Client: What surface does this minibinder cover on its target, a mobilization protein from Iodobacter?

Consultant: It lies along a helical stretch where leucine, isoleucine and alanine sit among lysine and arginine side chains. Everything I say about structures and binding comes from computation, and none of it from experiment.

Client: The target sequence is: MSGIDKRIEELELRLKQAKALKNKQEAQKRAALAKIERAKETRKKILAGSLMLHLMAQEGEEGAKWKHALGRRLDEWLTRADDRELFNMQPLSEKTNEEKQNSNQPSLI

The starting binder, our first parent sequence, is: SIEEIEEELEREAERMDEEFAKYLKRLKREGMAKGMSEEEIMNILLEEFVKFMEEVDRVYDEAAERVRREED

Here is the predicted structure of the unmutated complex.
């Protein structure tokens, strides 16, 4: 193998290693960006949820208005039985049967 | 570094929460002292809450941009 051929092989190896490092750095950036975006969305959900729960927890007529309005929207929004139980709501499968018996109340508290 | 940017974001987010909570309490006290109704006070607090969520967007988006520019 000539000295020029050996130098070419060394440069090719260094280029492969540099490309691999660049790919790793780009993957790290993509992971960090996804983490930041997820954290932002989670934080916004928590803030909106805490506001909603605060509005519903108000005393008196104002709280009752918010419980009714937001409770109706949650009844329309929540589909999973576990999620509905968190708000003292009947599972949709039982709600369908209970609607035929008709004592359905959209009360959340 | 990316790790430093993430740590700074977490600290800033925590500071923002603490200051916003104090701000909302102050607004409520001032509204009550002026004789505002509970409904009027709540409407003001809701508007400020929306503005705060927009500020959260800006802070997180700025951190993401710093990550994109990070060379080390």

Trial 1 is E6D+A13I+L46Y+F52Y. Binder E6 grazes target A32 and K35, A13 has a backbone hydrogen bond to target R43, and L46 and F52 rest on target L51 and L47. Would swapping the parent sequence for this variant improve our hit?

Consultant: No, a large predicted setback, with no reliable binding pose. Tyrosine hydroxyls may suit those leucines poorly, but the mutations can't be separated.

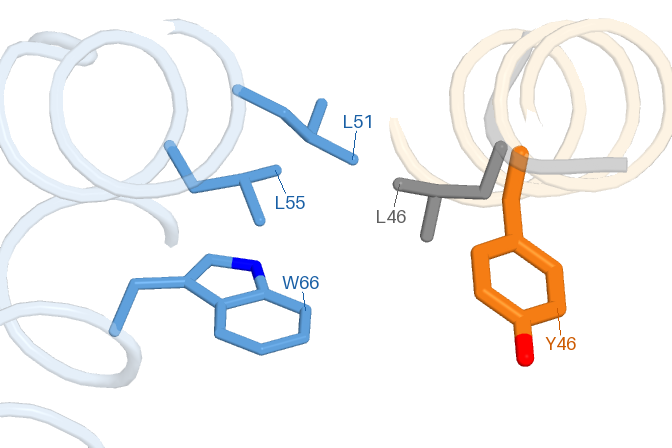
L46Y laid onto the parent's pose near target L51, L55 and W66, with the old side chain gray, the new one orange and target residues blue. Throughout, dashed lines are the polar contacts of just the one model drawn; the text goes by what most predictions agree on, which may be fewer bonds.

Client: Trial 2 is E6D+A64F. Binder E6 is as before, and A64 brushes target L33 and I36. Rate it positive, negative or null for predicted affinity.

Consultant: Strongly negative, most likely, and again no convincing pose emerges. Both trials share E6D, which makes it a suspect without clearing the phenylalanine.

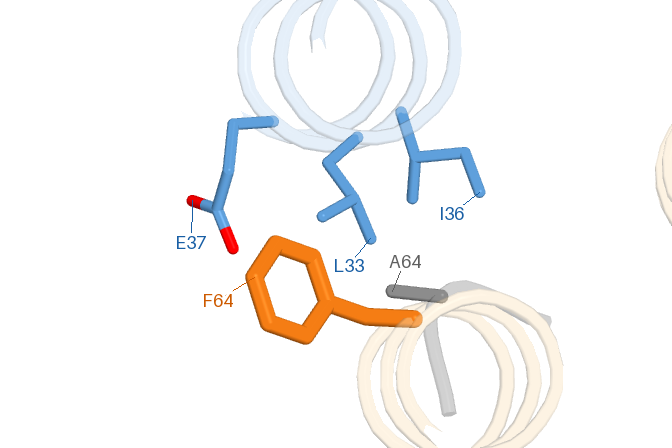
A64F beside target L33, I36 and E37.

Client: Trial 3 is D17E+L46N. Binder D17 forms a salt bridge with target R43, and L46 lies against target L51. Does this make the binder stickier?

Consultant: No, it is predicted to be less sticky, and its placement is uncertain. D17E keeps the charge, so I suspect the polar asparagine facing a leucine.

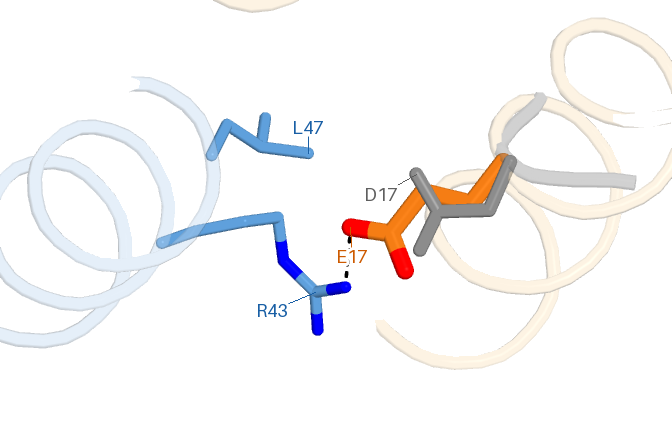
D17E beside target R43 and L47.

Client: Trial 4 is M42K+E70V. Binder M42 packs against target L55, and E70 has a backbone hydrogen bond to target K29. Does this variant lose affinity?

Consultant: No, it gains predicted affinity and becomes the parent sequence. K42 forms a salt bridge with target E62, while V70 keeps the backbone bond, which needs no particular side chain. Binder D61 also sits clear of the like-charged target E37. The new charge pair may help, though either mutation could be responsible.

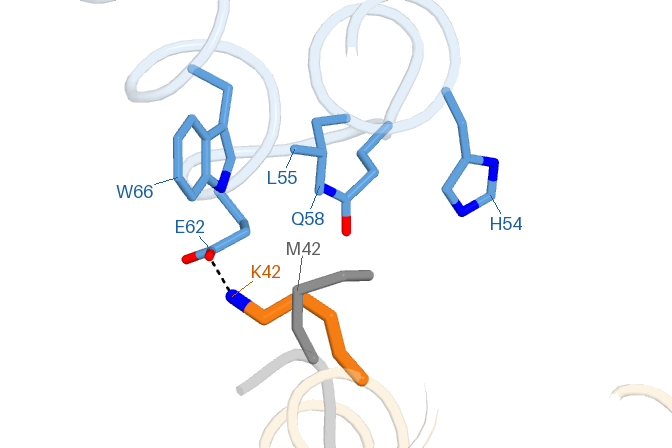
M42K among target H54, L55, Q58, E62 and W66.

Client: Trial 5 is A13I+K42N, altering the residues that bond to target R43 and E62, respectively. Is it worth synthesizing for tighter binding?

Consultant: Probably not; predicted binding looks unchanged. I13 only skims target R43, and N42 hydrogen-bonds to target Q58, perhaps making up for the lost salt bridge.

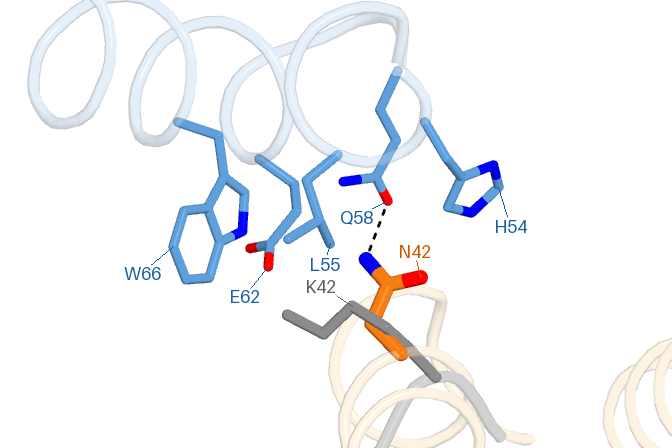
K42N among target H54, L55, Q58, E62 and W66.

Client: Trial 6 is K42M+L46R+Y60D+V70D. Binder K42 pairs with target E62, L46 touches target L51, Y60 spans target I36, A39, K40 and R43, and V70's backbone bonds to target K29. Would switching improve our hit?

Consultant: No, a major predicted setback, without a dependable pose. Plausibly, aspartate can't replace the tyrosine's broad packing and arginine is uncomfortable against leucine.

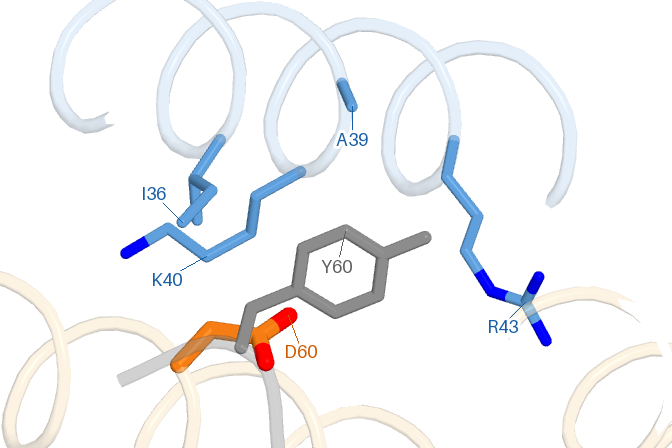
Y60D laid onto the parent's pose near target I36, A39, K40 and R43.

Client: Trial 7 is L46M+A64K. Binder L46 sits on target L51, and A64 hardly reaches target L33 and I36. How do you rate it?

Consultant: Null for predicted affinity, most likely. M46 preserves the hydrophobic contact. K64 packs against target L33 and I36 and forms a salt bridge with target E37, but binder D61 nears that same glutamate, and repulsion may offset the gain.

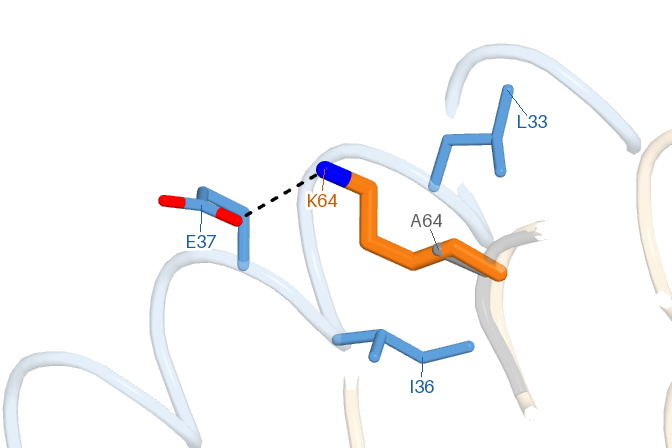
A64K beside target L33, I36 and E37.

Client: Trial 8 is I2L+D17S+Y60W+D61E. Binder I2 touches target Q28 and K29, Y60 covers target I36 through R43, and D17 and D61 form salt bridges with target R43 and K40. Is this stickier?

Consultant: No, far less sticky in the predictions. W60 covers the same patch and S17 hydrogen-bonds to target R43, but L2 retains only target Q28 and E61 makes no lasting contact. Losing those salt bridges may contribute.

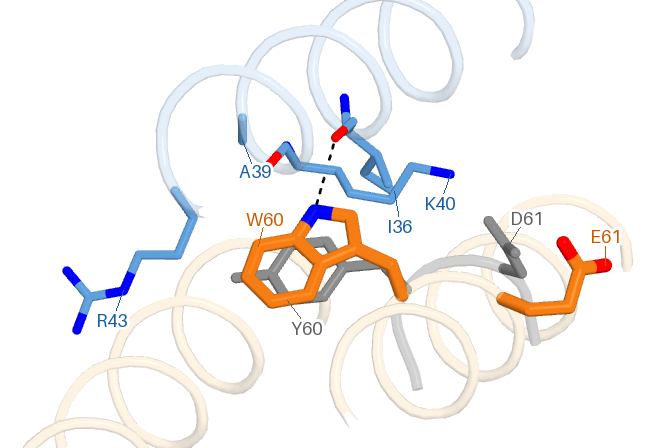
Y60W and D61E near target I36, A39, K40 and R43.

Client: Trial 9 is A63F+V67D. Binder A63 grazes target I36, and V67 packs against target K29 and L33. Is affinity lost?

Consultant: Yes, much predicted affinity is lost, and no trustworthy pose remains. A carboxylate against target L33 is probably costly, though the phenylalanine could also crowd the interface.

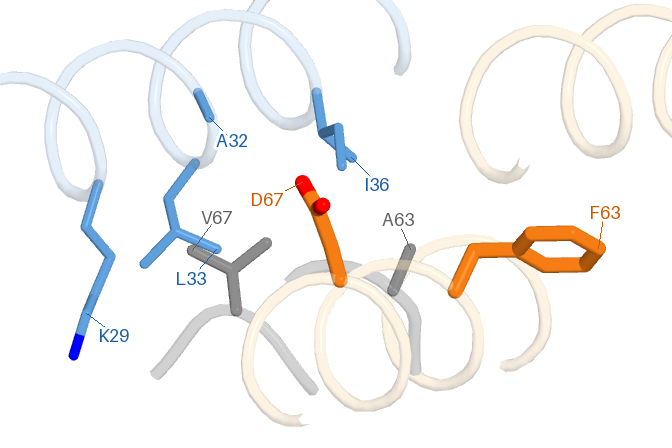
V67D and A63F near target K29, A32, L33 and I36.

Client: Trial 10 is K42N+A64K. Binder K42 still pairs with target E62, and A64 still brushes target L33 and I36. Is it worth making?

Consultant: Yes, likely worth it; predicted binding improves, so this becomes the parent sequence. N42 packs against target L55 and hydrogen-bonds to target Q58 and E62. K64 lays its hydrocarbon stem on target L33 and I36 and pairs its charge with target E37. Binder L46 also reaches target W66, and binder E39 pairs with target K65. Both mutations appeared in neutral trials with other partners, so the benefit may depend on combining them.

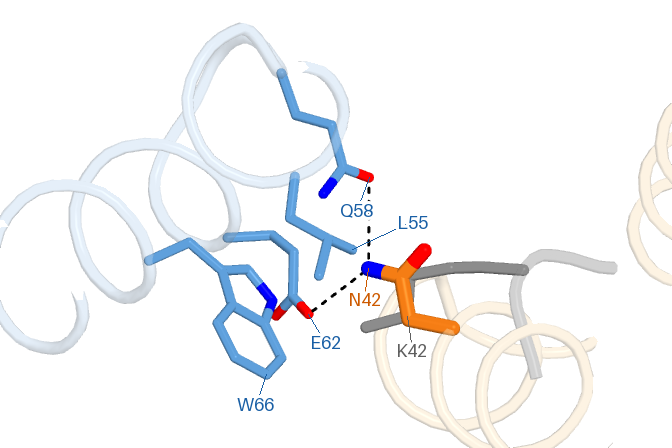
K42N among target L55, Q58, E62 and W66.

Client: Trial 11 is D17T+E38Q+L46I+D72N. Binder D17 pairs with target R43, E38 lies against target E62, L46 touches target L51 and W66, and D72 touches target Q25. Would this be a better hit?

Consultant: Yes, a predicted improvement, and we carry all of it forward. T17 hydrogen-bonds to target R43, Q38 packs against target Q58 and E62, I46 meets target L55 and W66, and N72 hydrogen-bonds to target Q25. Binder K28 gains a hydrogen bond to target H54. The refitted packing and new bonds may both help, but no mutation earns individual credit.

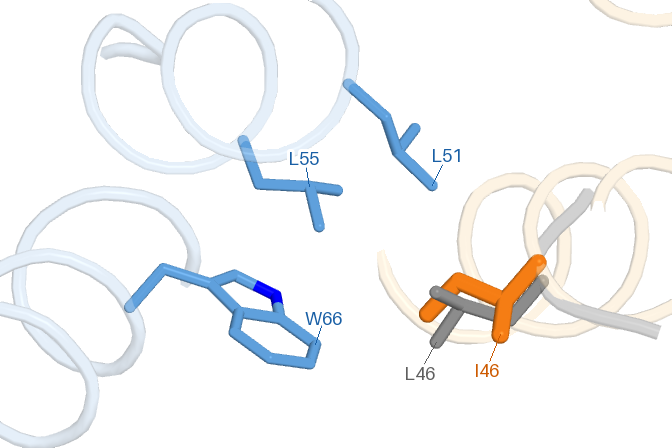
L46I beside target L51, L55 and W66.

Client: Trial 12 is N42G+F52W. Binder N42 contacts target L55, Q58 and E62, and F52 rests on target L47. Positive, negative or null?

Consultant: Negative for predicted affinity, most likely. G42 scarcely touches target L55 and loses the hydrogen bonds. W52 reaches target R43 as well as L47, while binder M53 and Y60 lose their packing on target L47 and R43, respectively. Tryptophan may displace its neighbors, and glycine may loosen the helix.

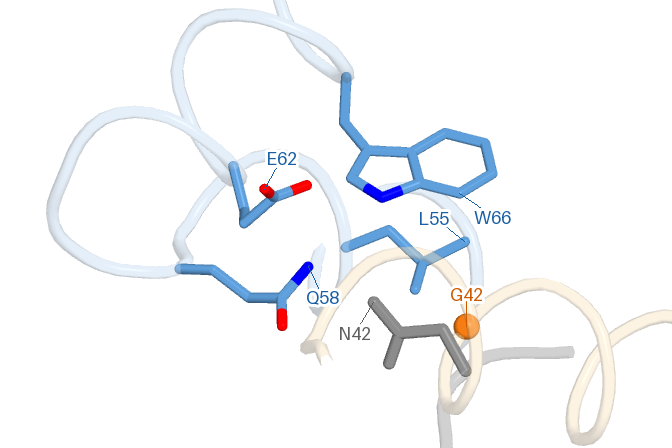
N42G among target L55, Q58, E62 and W66.

Client: Trial 13 is I2W+A13D+L45H+V67W. Binder I2 packs against target K29, A13 against target R43, and V67 against target K29 and L33; L45 skims target H54. Does it stick better?

Consultant: No, predicted binding is much weaker. D13 gains a salt bridge with target R43 and W67 adds contact with target A32, but W2 and H45 find no stable partner. Binder L9 and F49 lose target I36 and A48, so the added bulk may disturb how the helices sit.

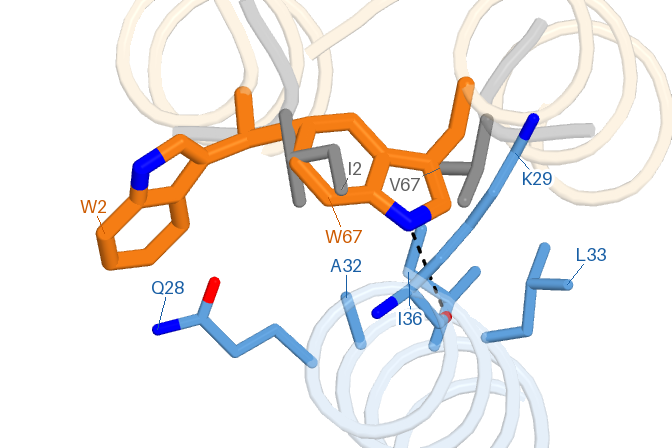
V67W and I2W near target Q28, K29, A32, L33 and I36.

Client: Trial 14 is N42L+K64M. Binder N42 hydrogen-bonds to target Q58 and E62, and K64 pairs with target E37. Does this cost affinity?

Consultant: Yes, predicted affinity is lost. L42 packs against target L55 and W66, and M64 against target L33, I36 and E37, but their polar bonds vanish and binder I46 loses target W66. Extra hydrophobic surface apparently doesn't compensate.

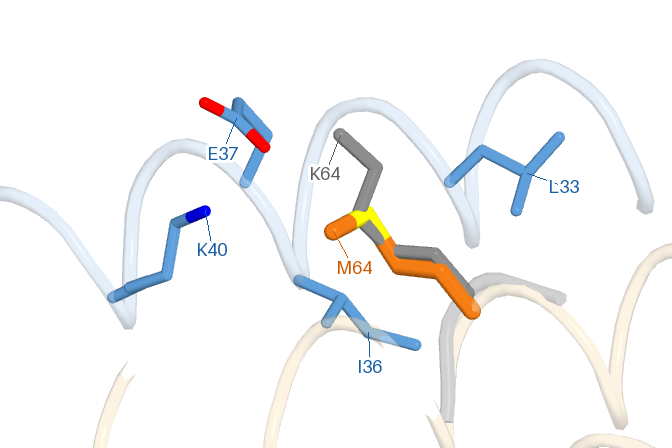
K64M beside target L33, I36, E37 and K40.

Client: Trial 15 is F49H+A63V. Binder F49 covers target L47, A48 and L51, and A63 grazes target I36. Is it worth synthesizing?

Consultant: Probably not; modelled binding is about the same. H49 keeps only target L51, and V63 remains marginal. Binder I46 now touches target L51 too, possibly covering part of the loss.

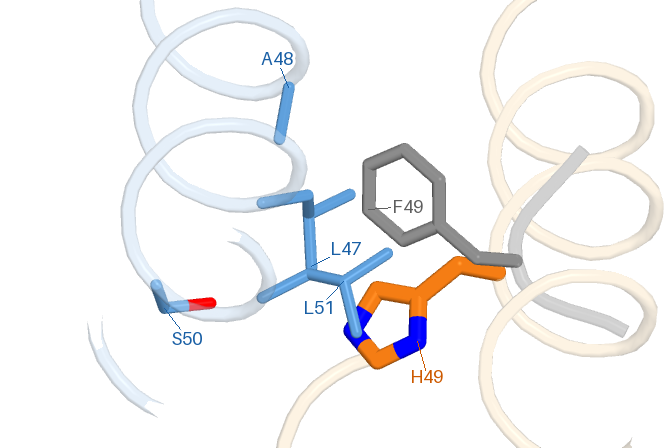
F49H beside target L47, A48, S50 and L51.

Client: Trial 16 is A13T+K64Y. Binder A13 touches target R43, while K64 lies over target L33 and I36 and pairs with target E37. Would swapping improve our hit?

Consultant: No, it's predicted to be a lateral change. T13 keeps its contact, and Y64 packs against target L33, I36 and E37. So the salt bridge looks dispensable and a ring can fit here, which shifts suspicion toward N42L in trial 14 and E6D in trial 2.

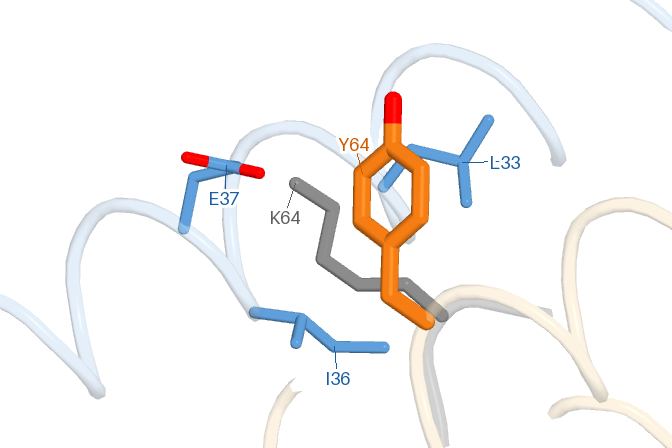
K64Y beside target L33, I36 and E37.

Client: Trial 17 is E14D+Q38E. Binder E14 is just within reach of target R43, and Q38 lies against target Q58 and E62. What's your rating?

Consultant: Null in predicted affinity, most likely. D14 gains a salt bridge with target R43, while E38 loses target Q58 and stays beside the acidic target E62. The effects may cancel, or both may be small.

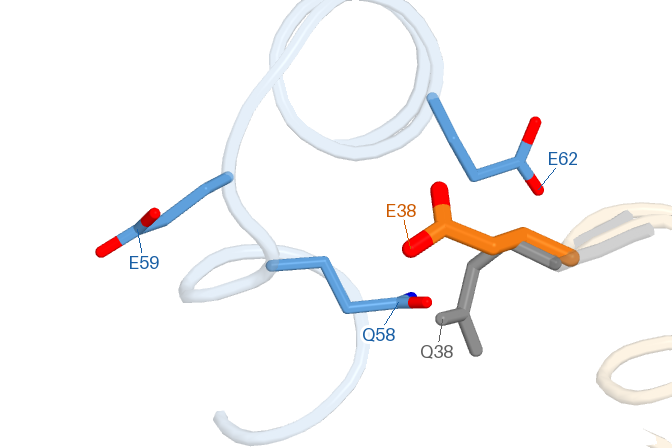
Q38E beside target Q58, E59 and E62.

Client: Trial 18 is A13S+N72E. Binder A13 packs against target R43, and N72 hydrogen-bonds to target Q25. Any stickier?

Consultant: No, about equally sticky, by prediction. S13 hydrogen-bonds to target R43, and E72 keeps the bond to target Q25, suggesting that either an amide or a carboxylate serves there.

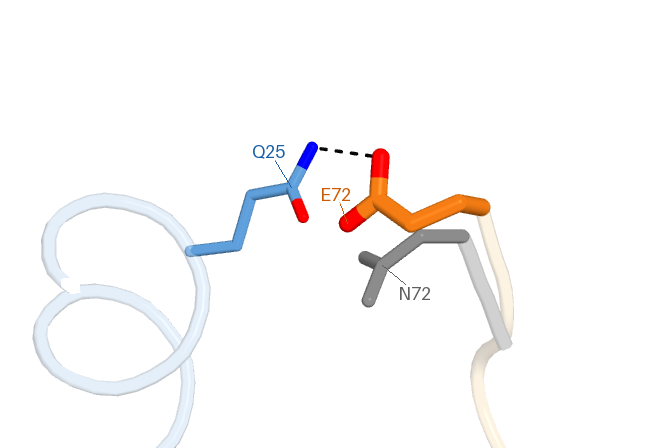
N72E beside target Q25.

Client: Trial 19 is I2Y+L9M+F52W+R68Q. Binder I2, L9, F52 and R68 pack against target K29, I36, L47 and L33, respectively, and R68 has a backbone bond to target K29. Does it lose affinity?

Consultant: Yes, predicted affinity falls. Those contacts persist, and Y2 adds target Q28 and A32, but binder K28, M53 and D57 lose target H54, L47 and K40, respectively. M53 also lost that contact in trial 12, hinting that W52 crowds it.

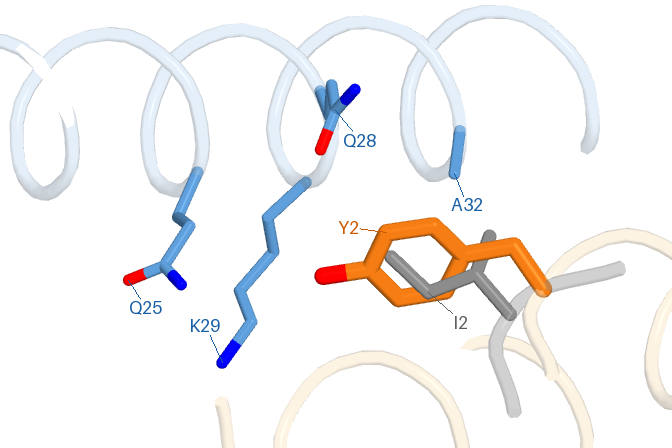
I2Y near target Q25, Q28, K29 and A32.

Client: Which design is best overall?

Consultant: The one from trial 11, which carries D17T+E38Q+M42N+L46I+A64K+E70V+D72N. It has a confidently modelled interface and is predicted to bind far better than the start.

Its sequence is: SIEEIEEELEREAERMTEEFAKYLKRLKREGMAKGMSQEEINNILIEEFVKFMEEVDRVYDEAKERVRRVEN

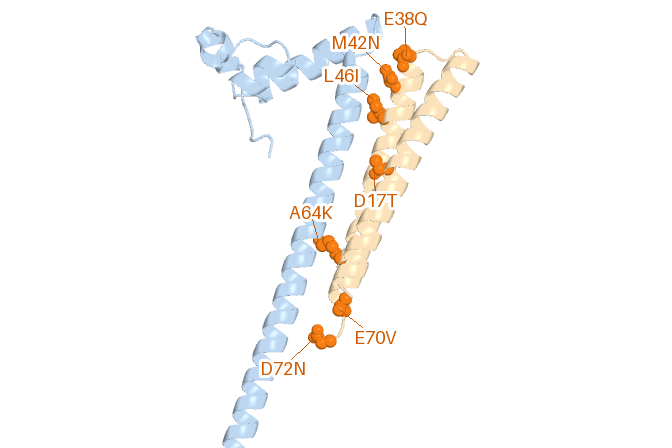
The final complex, with the target pale blue, the binder pale orange and side chains that differ from the start as orange spheres.

Client: What does this target want from a binder?

Consultant: The predictions favor hydrophobic packing edged by polar contacts. Binder I46, F49, F52 and M53 cover the patch around target L47, L51, L55 and W66, while L9, Y60 and V67 cover the region around target L33 and I36. Position 46 appears to need leucine, isoleucine or methionine, whereas 49 tolerates histidine.

At the edges, they favor a polar side chain at binder 42, such as asparagine reaching target Q58 and E62, and lysine or tyrosine at 64 over target L33 and I36. Binder D57 and D61 supply acids for target K40 and K44, and E10 and T17 engage target R43. Positions 13 and 72 accept some variation.

They disfavor variants with tyrosine, asparagine or arginine at binder 46, aspartate at 6, 60 or 67, glycine or leucine at 42, and tryptophan at 52. Each came with other mutations, so treat these as cautions whose individual effects remain uncertain.